The target was a lipid/polyisoprenoid-binding YceI-like domain-containing protein from Flavobacteriaceae.

Target sequence: MKKVISSIIMLLIVTTTIQSQEALKNVLLDIKLPSSVLVNGTSTLHDWVSKVEKTAAKIEINNYYDIAIETLEVKIEATSIKSGKKLMDKLTYKALKAEEFPLITFIFKKGEIISENTDSINIKLKGNLTIAGITKNVAVLTTINKLGNEITLIGKHKLKMTDFGIKPPTALLGTIKTGNEITIEFNLKF

Starting minibinder sequence: EPPPTGLTNKELIDYLFRYIEDNPRVSRSEIFYILRANGLSGDKAEETRDAVVDMFDLPGDDN

In silico complex, binder last:
């Protein structure tokens, strides 16, 4: 009788431990609408904006106590970057070598928290950004918000086209030159 | 009326921008003619015409 009671207590302890471990599972979320990625740039004629029309993203969150990113992957179709001008888009796709490298990717590696509130984290997302077949490790300044069951990643990131082997396009007999620096503006909802 | 000739690339593009602003119904064929009159090859004139048409959202050549 004492050995049977000891075995039942031991079994109950194990079952509660297993149930607690299962409750601490990571959550995998896909990007959802509305989300936006804008490419802001300059030229000798005027400032320009392109909108990314096809973004796929997945985030894996450890939600034990706080929002902690385990994985984050963002994939953008290079030919989904649209300026509203067909020739500008063709020049963009050629500069990106979109036929050879149809995807622009960001793969998260680690985060550096800058500041943290109950529902908001300011963080540097360090990861590998691949554009036109060239990969660079970058730090993307991001605000992560939790609103109800929704997680958003909002920020701006500056880069130089030439850092990725991209010549800034020219147009109209070389009279219009695009600036080398662009600003990526994102608002990703999961 | 004949277009100006002998313009540099910068002068030609500046002229063409002013011409389009003053003549918003300009045809693609007229733009091509202006470019050719200033020494652009057929291929370069076509490419430049298509860029200008796209930039100003000009209508097709049924004018």

All structures, and all verdicts on whether a substitution strengthened, weakened or preserved binding, came from computation rather than measurement.

## Variant 1: Asn9Leu and Ala51Glu

In the starting binder, the first parent, Asn9 in helix 1 rested against target Leu173, and Ala51 in helix 3 against target Leu87. Combining Asn9Leu with Ala51Glu made the modelled interaction weaker. The variant could not be placed reliably on the target, so contacts offered no explanation, and neither substitution could be blamed alone.

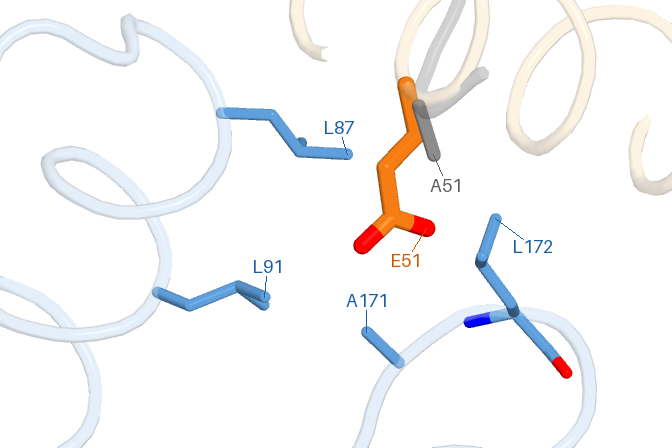
Ala51Glu is overlaid on the parent's pose near target Leu87, Leu91, Ala171 and Leu172, with the old side chain gray, the new one orange and target residues blue. Throughout, dashed lines are the polar contacts of just the one model drawn; the text follows the consensus of the predictions, so the two can differ.

## Variant 2: Phe17Met and Val52Glu

Phe17Met replaced a helix 1 ring that touched target Leu45 and Leu172, while Val52Glu changed a helix 3 residue that only grazed target Leu172. The pair was disfavored by the calculation, and no dependable binding geometry emerged. Losing the aromatic surface or bringing a charge next to a leucine could each have been costly.

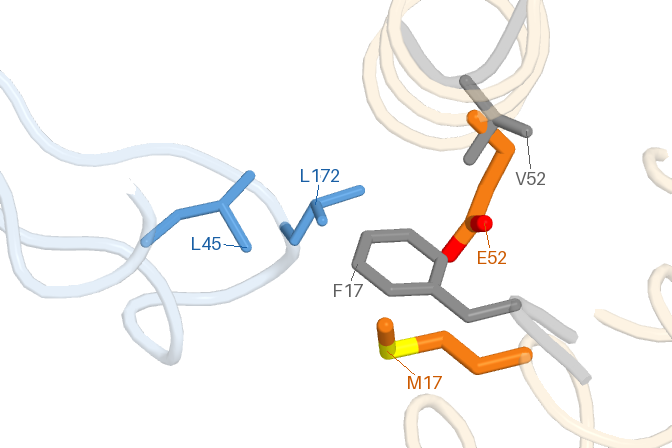
Phe17Met and Val52Glu are shown with target Leu45 and Leu172.

## Variant 3: Ala51Glu and Val52Leu

Ala51Glu returned, now with Val52Leu, at the helix 3 positions that had touched target Leu87 and brushed target Leu172, respectively. The result was a large predicted gain, and this variant became the parent.

Binder Glu51 lay against target Leu87, Ala171 and Leu172 and hydrogen-bonded to the backbone of Leu172, while binder Leu52 made fuller contact with that same leucine. Nearby, binder Asp54 gained packing and a salt bridge with target Lys90, but lost its contact with target Lys85 and its hydrogen bonds to the backbone of target Lys86 and Leu87. Binder Asp57 gained a salt bridge to target Lys86. A polar anchor beside closer nonpolar packing probably held the target loop better, although the two contributions were not separated.

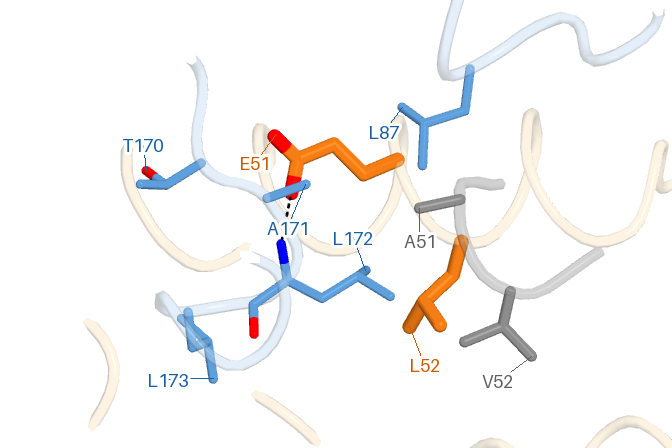
Ala51Glu and Val52Leu appear beside target Leu87 and Thr170 through Leu173.

## Variant 4: Asp54Ile

Binder Asp54 in helix 3 lay against target Lys86, Leu87 and Lys90, forming a salt bridge with the last. Asp54Ile left the modelled interaction about as strong as before and was not carried forward. Isoleucine touched the same residues without the charge pair, suggesting that nonpolar contact could roughly compensate for it.

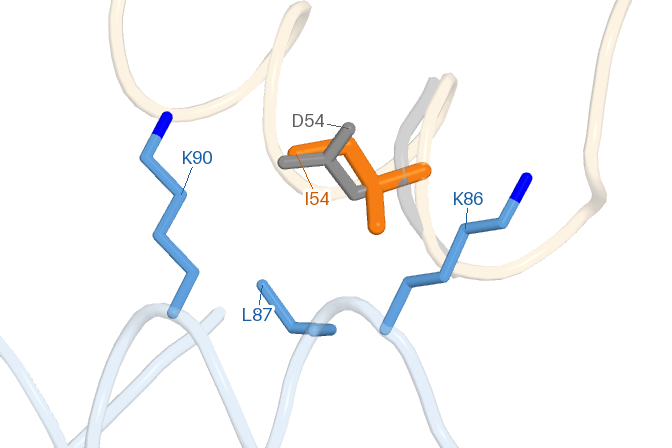
Asp54Ile is shown with target Lys86, Leu87 and Lys90.

## Variant 5: Asn9Pro

Asn9Pro altered the helix 1 residue beside target Leu173. The calculation registered essentially no change, and the parent kept asparagine. Proline preserved the contact, so the amide seemed dispensable. Proline often disrupts helices, but may have been tolerated because this position lay near the start of one.

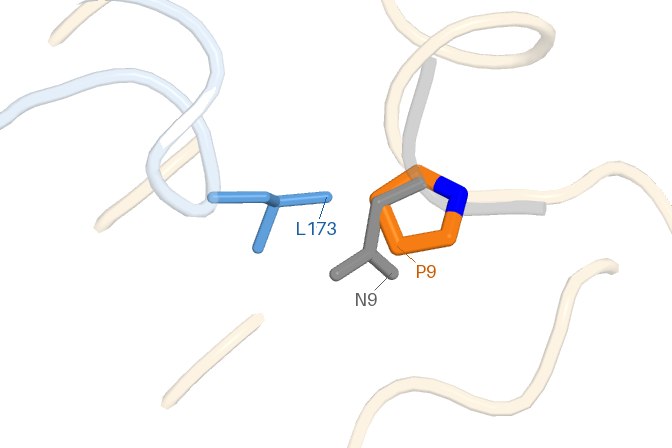
Asn9Pro is shown next to target Leu173.

## Variant 6: Asn9Leu and Glu51Trp

Asn9Leu changed a neighbor of target Leu173, and Glu51Trp replaced the glutamate that touched target Leu87, Ala171 and Leu172. Together they were predicted to destabilize the complex greatly. No trustworthy arrangement of the two chains was found. A bulky indole in place of the glutamate's backbone hydrogen bond was a plausible cause, though this pair did not isolate it.

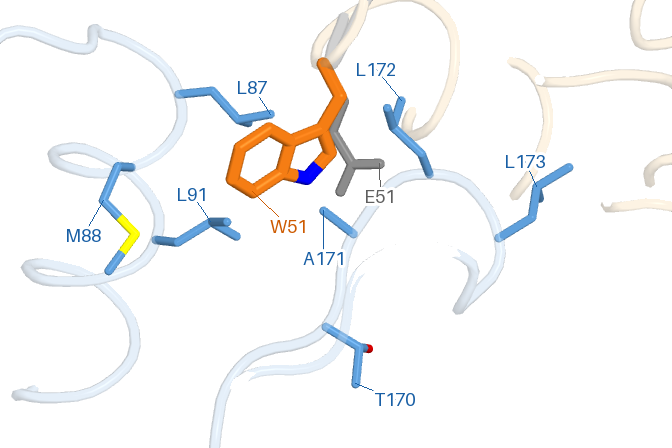
Glu51Trp is laid onto the parent's pose among target Leu87, Met88, Leu91 and Thr170 through Leu173.

## Variant 7: Glu51Gln and Met55Trp

In helix 3, Glu51Gln removed the charge from the residue bonded to the backbone of target Leu172, and Met55Trp enlarged another residue touching that leucine. Predicted binding stayed about level, so the parent was retained.

Binder Gln51 kept the glutamate's contacts, including the hydrogen bond, while binder Trp55 met target Leu45, Leu87 and Ile176 instead of Leu172. This suggested that shape and hydrogen bonding mattered more than charge at position 51, although opposing effects of the two substitutions could have cancelled.

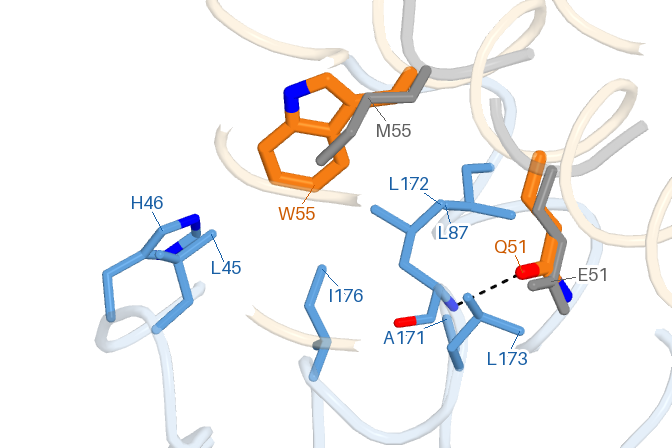
Glu51Gln and Met55Trp appear with target Leu45, His46, Leu87, Ala171 through Leu173, and Ile176.

## Variant 8: Leu40Met and Leu52Gly

Binder Leu40, in a loop, contacted target Leu173, and binder Leu52 contacted target Leu172. With Leu40Met and Leu52Gly, the modelled interaction became much weaker and the binder's placement uncertain. Glycine offers no side chain for packing and tends to loosen helices, which made it the likelier culprit, but the methionine may also have contributed.

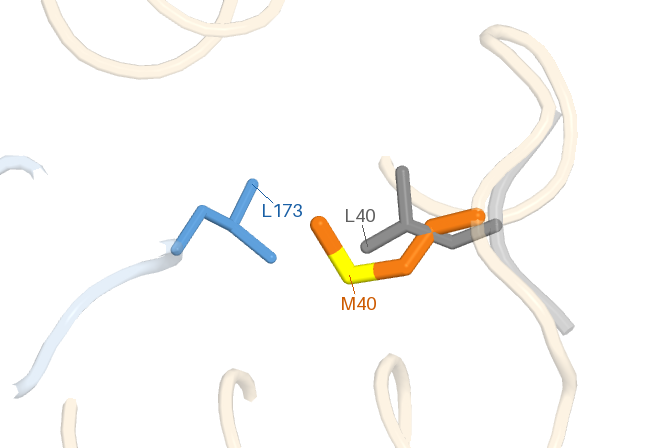
Leu40Met is superimposed on the parent's pose beside target Leu173.

## Variant 9: Leu12Val

Leu12Val shortened a helix 1 residue that made only glancing contact with target Leu173. The substitution was neither favored nor disfavored by the calculation and was not kept. Valine remained just as marginal to the interface, which probably explained the indifference.

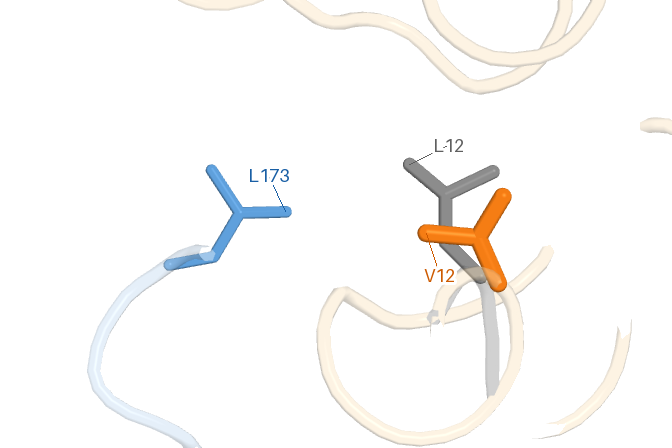
Leu12Val is shown near target Leu173.

## Variant 10: Leu52Lys

Leu52Lys put a charged side chain where the binder's leucine had nestled against target Leu172. A large predicted loss followed, with no reliable structure for the complex. This single substitution showed that position 52 was sensitive in its own right, presumably because lysine's charged tip is costly to shield from water against a nonpolar partner.

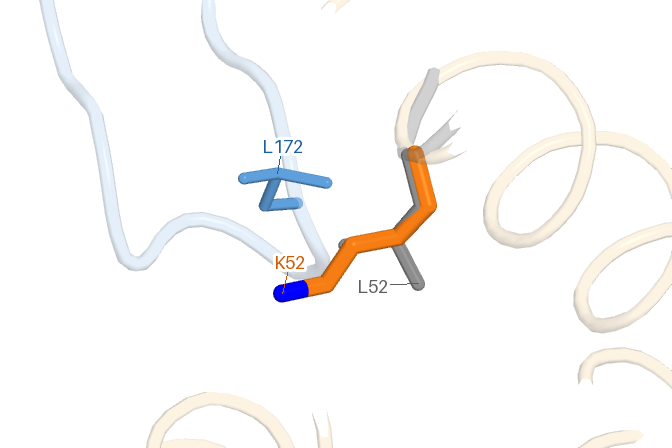
Leu52Lys is overlaid on the parent's pose next to target Leu172.

## Variant 11: Ile13Phe and Glu51Leu

Ile13Phe enlarged a helix 1 residue touching target Leu172, Leu173 and Thr175, while Glu51Leu replaced the hydrogen-bonding partner of target Leu172. The calculation strongly disfavored the combination and left its binding geometry unresolved. Leucine's side chain could not supply the hydrogen bond, and phenylalanine may have crowded the target loop; either or both could have mattered.

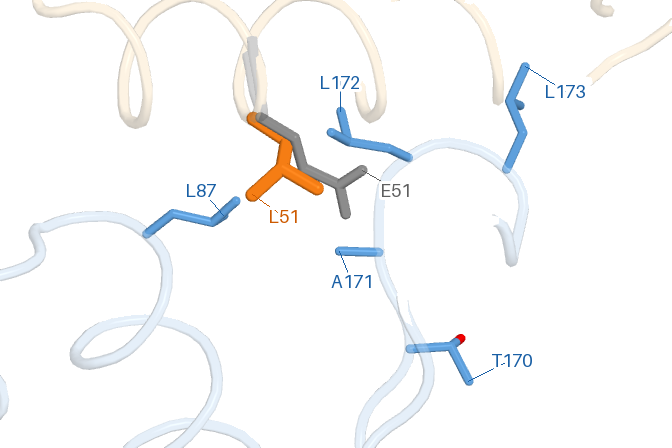
Glu51Leu is laid onto the parent's pose with target Leu87 and Thr170 through Leu173.

## Variant 12: Ile13Leu

Ile13Leu moved the branch point of the binder side chain lying against target Leu172, Leu173 and Thr175. The modelled interaction got weaker. Leucine reached the same target residues, so the contacts alone did not explain the loss. Isoleucine's particular shape may have fitted the loop more closely.

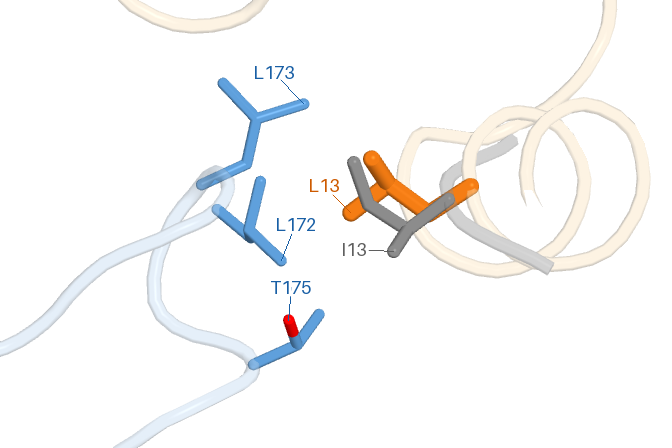
Ile13Leu appears with target Leu172, Leu173 and Thr175.

## Variant 13: Leu40Met and Glu51Ile

Leu40Met changed the binder's loop contact with target Leu173, and Glu51Ile changed the residue spanning target Leu87, Ala171 and Leu172. This variant brought a large predicted loss and could not be positioned with confidence. Isoleucine lacks glutamate's reach and polar end, which offered one explanation, but the effect of the methionine remained unknown.

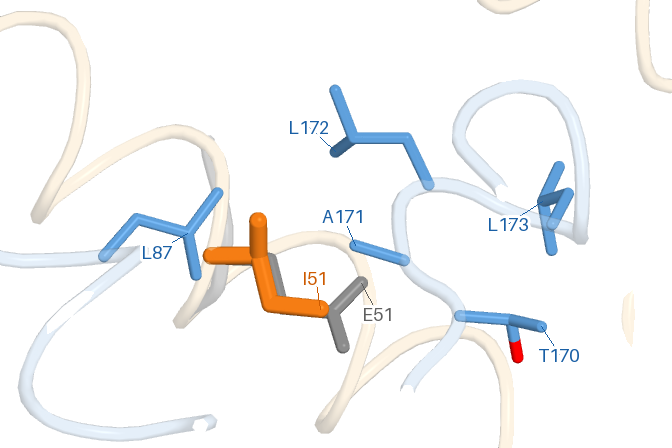
Glu51Ile is superimposed on the parent's pose near target Leu87 and Thr170 through Leu173.

## Variant 14: Asp54Leu

Asp54Leu replaced the helix 3 aspartate that touched target Lys86 and Leu87 and paired its charge with target Lys90. The substitution was predicted to stabilize the complex, and it joined Glu51 and Leu52 in the new parent.

Binder Leu54 kept the same neighbors without the salt bridge. Lysines have long hydrocarbon stems, and together with target Leu87 these probably offered a useful nonpolar surface. Since isoleucine had brought no gain, hydrophobicity alone seemed insufficient; leucine's shape or its greater preference for helices may have made the difference.

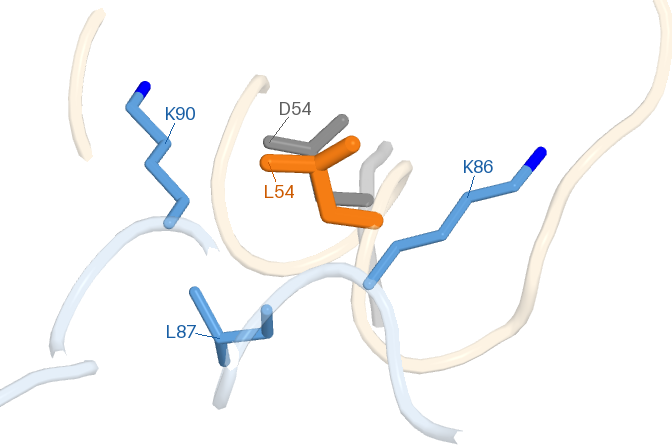
Asp54Leu is shown among target Lys86, Leu87 and Lys90.

## Variant 15: Glu51Trp

Glu51Trp, now on its own, replaced the binder residue that touched target Leu87 and Ala171 and bonded to the backbone of target Leu172. The modelled interaction was far weaker than the new parent's, and no dependable complex was obtained. Here the loss belonged to position 51 alone. Tryptophan was probably too bulky for the site and unable to reproduce the hydrogen bond.

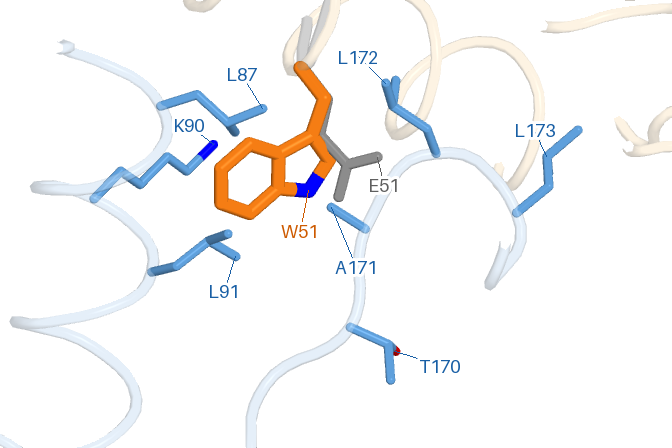
Glu51Trp is overlaid on the parent's pose with target Leu87, Lys90, Leu91 and Thr170 through Leu173.

## Variant 16: Leu40Pro and Glu51Ile

Leu40Pro altered the loop residue against target Leu173, while Glu51Ile again replaced the glutamate bonded to target Leu172. The pair was heavily disfavored by the calculation, and its contacts could not be assigned reliably. Proline may have distorted the binder loop, but the result also matched every other variant in which a large hydrophobic residue occupied position 51.

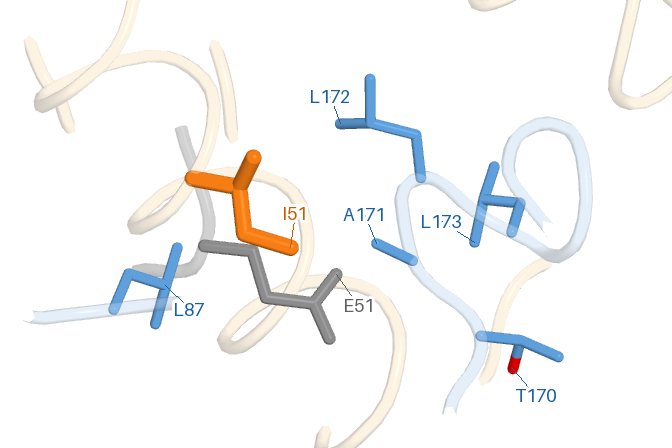
Glu51Ile appears with target Leu87 and Thr170 through Leu173.

## Variant 17: Asn9Met

Asn9Met lengthened the helix 1 side chain beside target Leu173. It produced a predicted loss, and the parent stood. Methionine still touched that leucine, leaving no clear explanation in the contacts. A nonpolar neighbor evidently did not guarantee that a more hydrophobic residue would be favored.

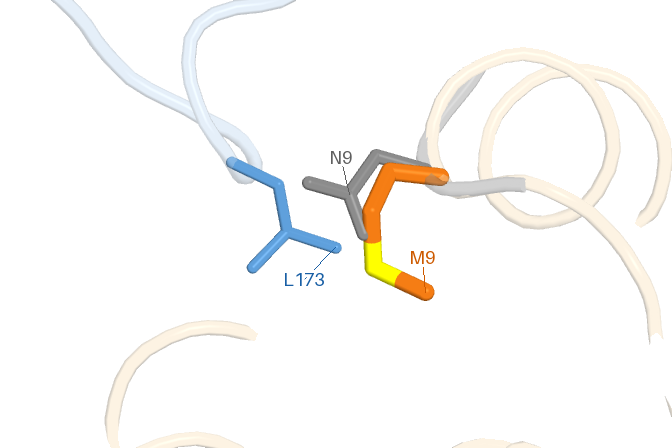
Asn9Met is shown beside target Leu173.

## What the predictions favored

The best design overall was variant 14, carrying Ala51Glu, Val52Leu and Asp54Leu. Its modelled interaction was far stronger than the starting binder's, and its interface was predicted with confidence.

Final minibinder sequence: EPPPTGLTNKELIDYLFRYIEDNPRVSRSEIFYILRANGLSGDKAEETRDELVLMFDLPGDDN

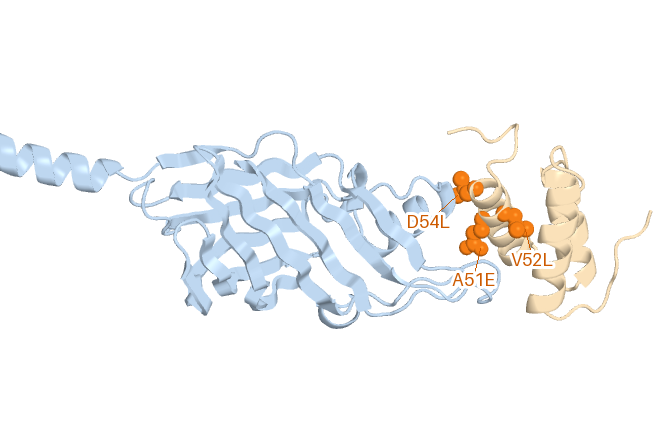
The whole final complex is shown with the target pale blue, the binder pale orange and the side chains that differ from the start as orange spheres.

The predictions favored a binder that surrounded Leu172 and Leu173 of the target loop. Binder Phe17, Leu52 and Met55 met the former, binder Asn9, Leu40 and Lys44 met the latter, and binder Ile13 and Thr48 touched both. Within this group, the preferred design had nonpolar leucine at 52 and isoleucine rather than leucine at 13, while position 9 accepted asparagine or proline. Positions 17 and 40 were never changed alone, so their needs remained less certain.

At binder position 51, the calculation favored a long polar side chain able to hydrogen-bond to the backbone of target Leu172: glutamate, or apparently glutamine. Against target Lys86, Leu87 and Lys90, it preferred leucine at 54, with binder Asp57 supplying a salt bridge to target Lys86. The choices to avoid, on these predictions, were large hydrophobic residues at 51, lysine and probably glutamate or glycine at 52, and methionine or possibly leucine at 9.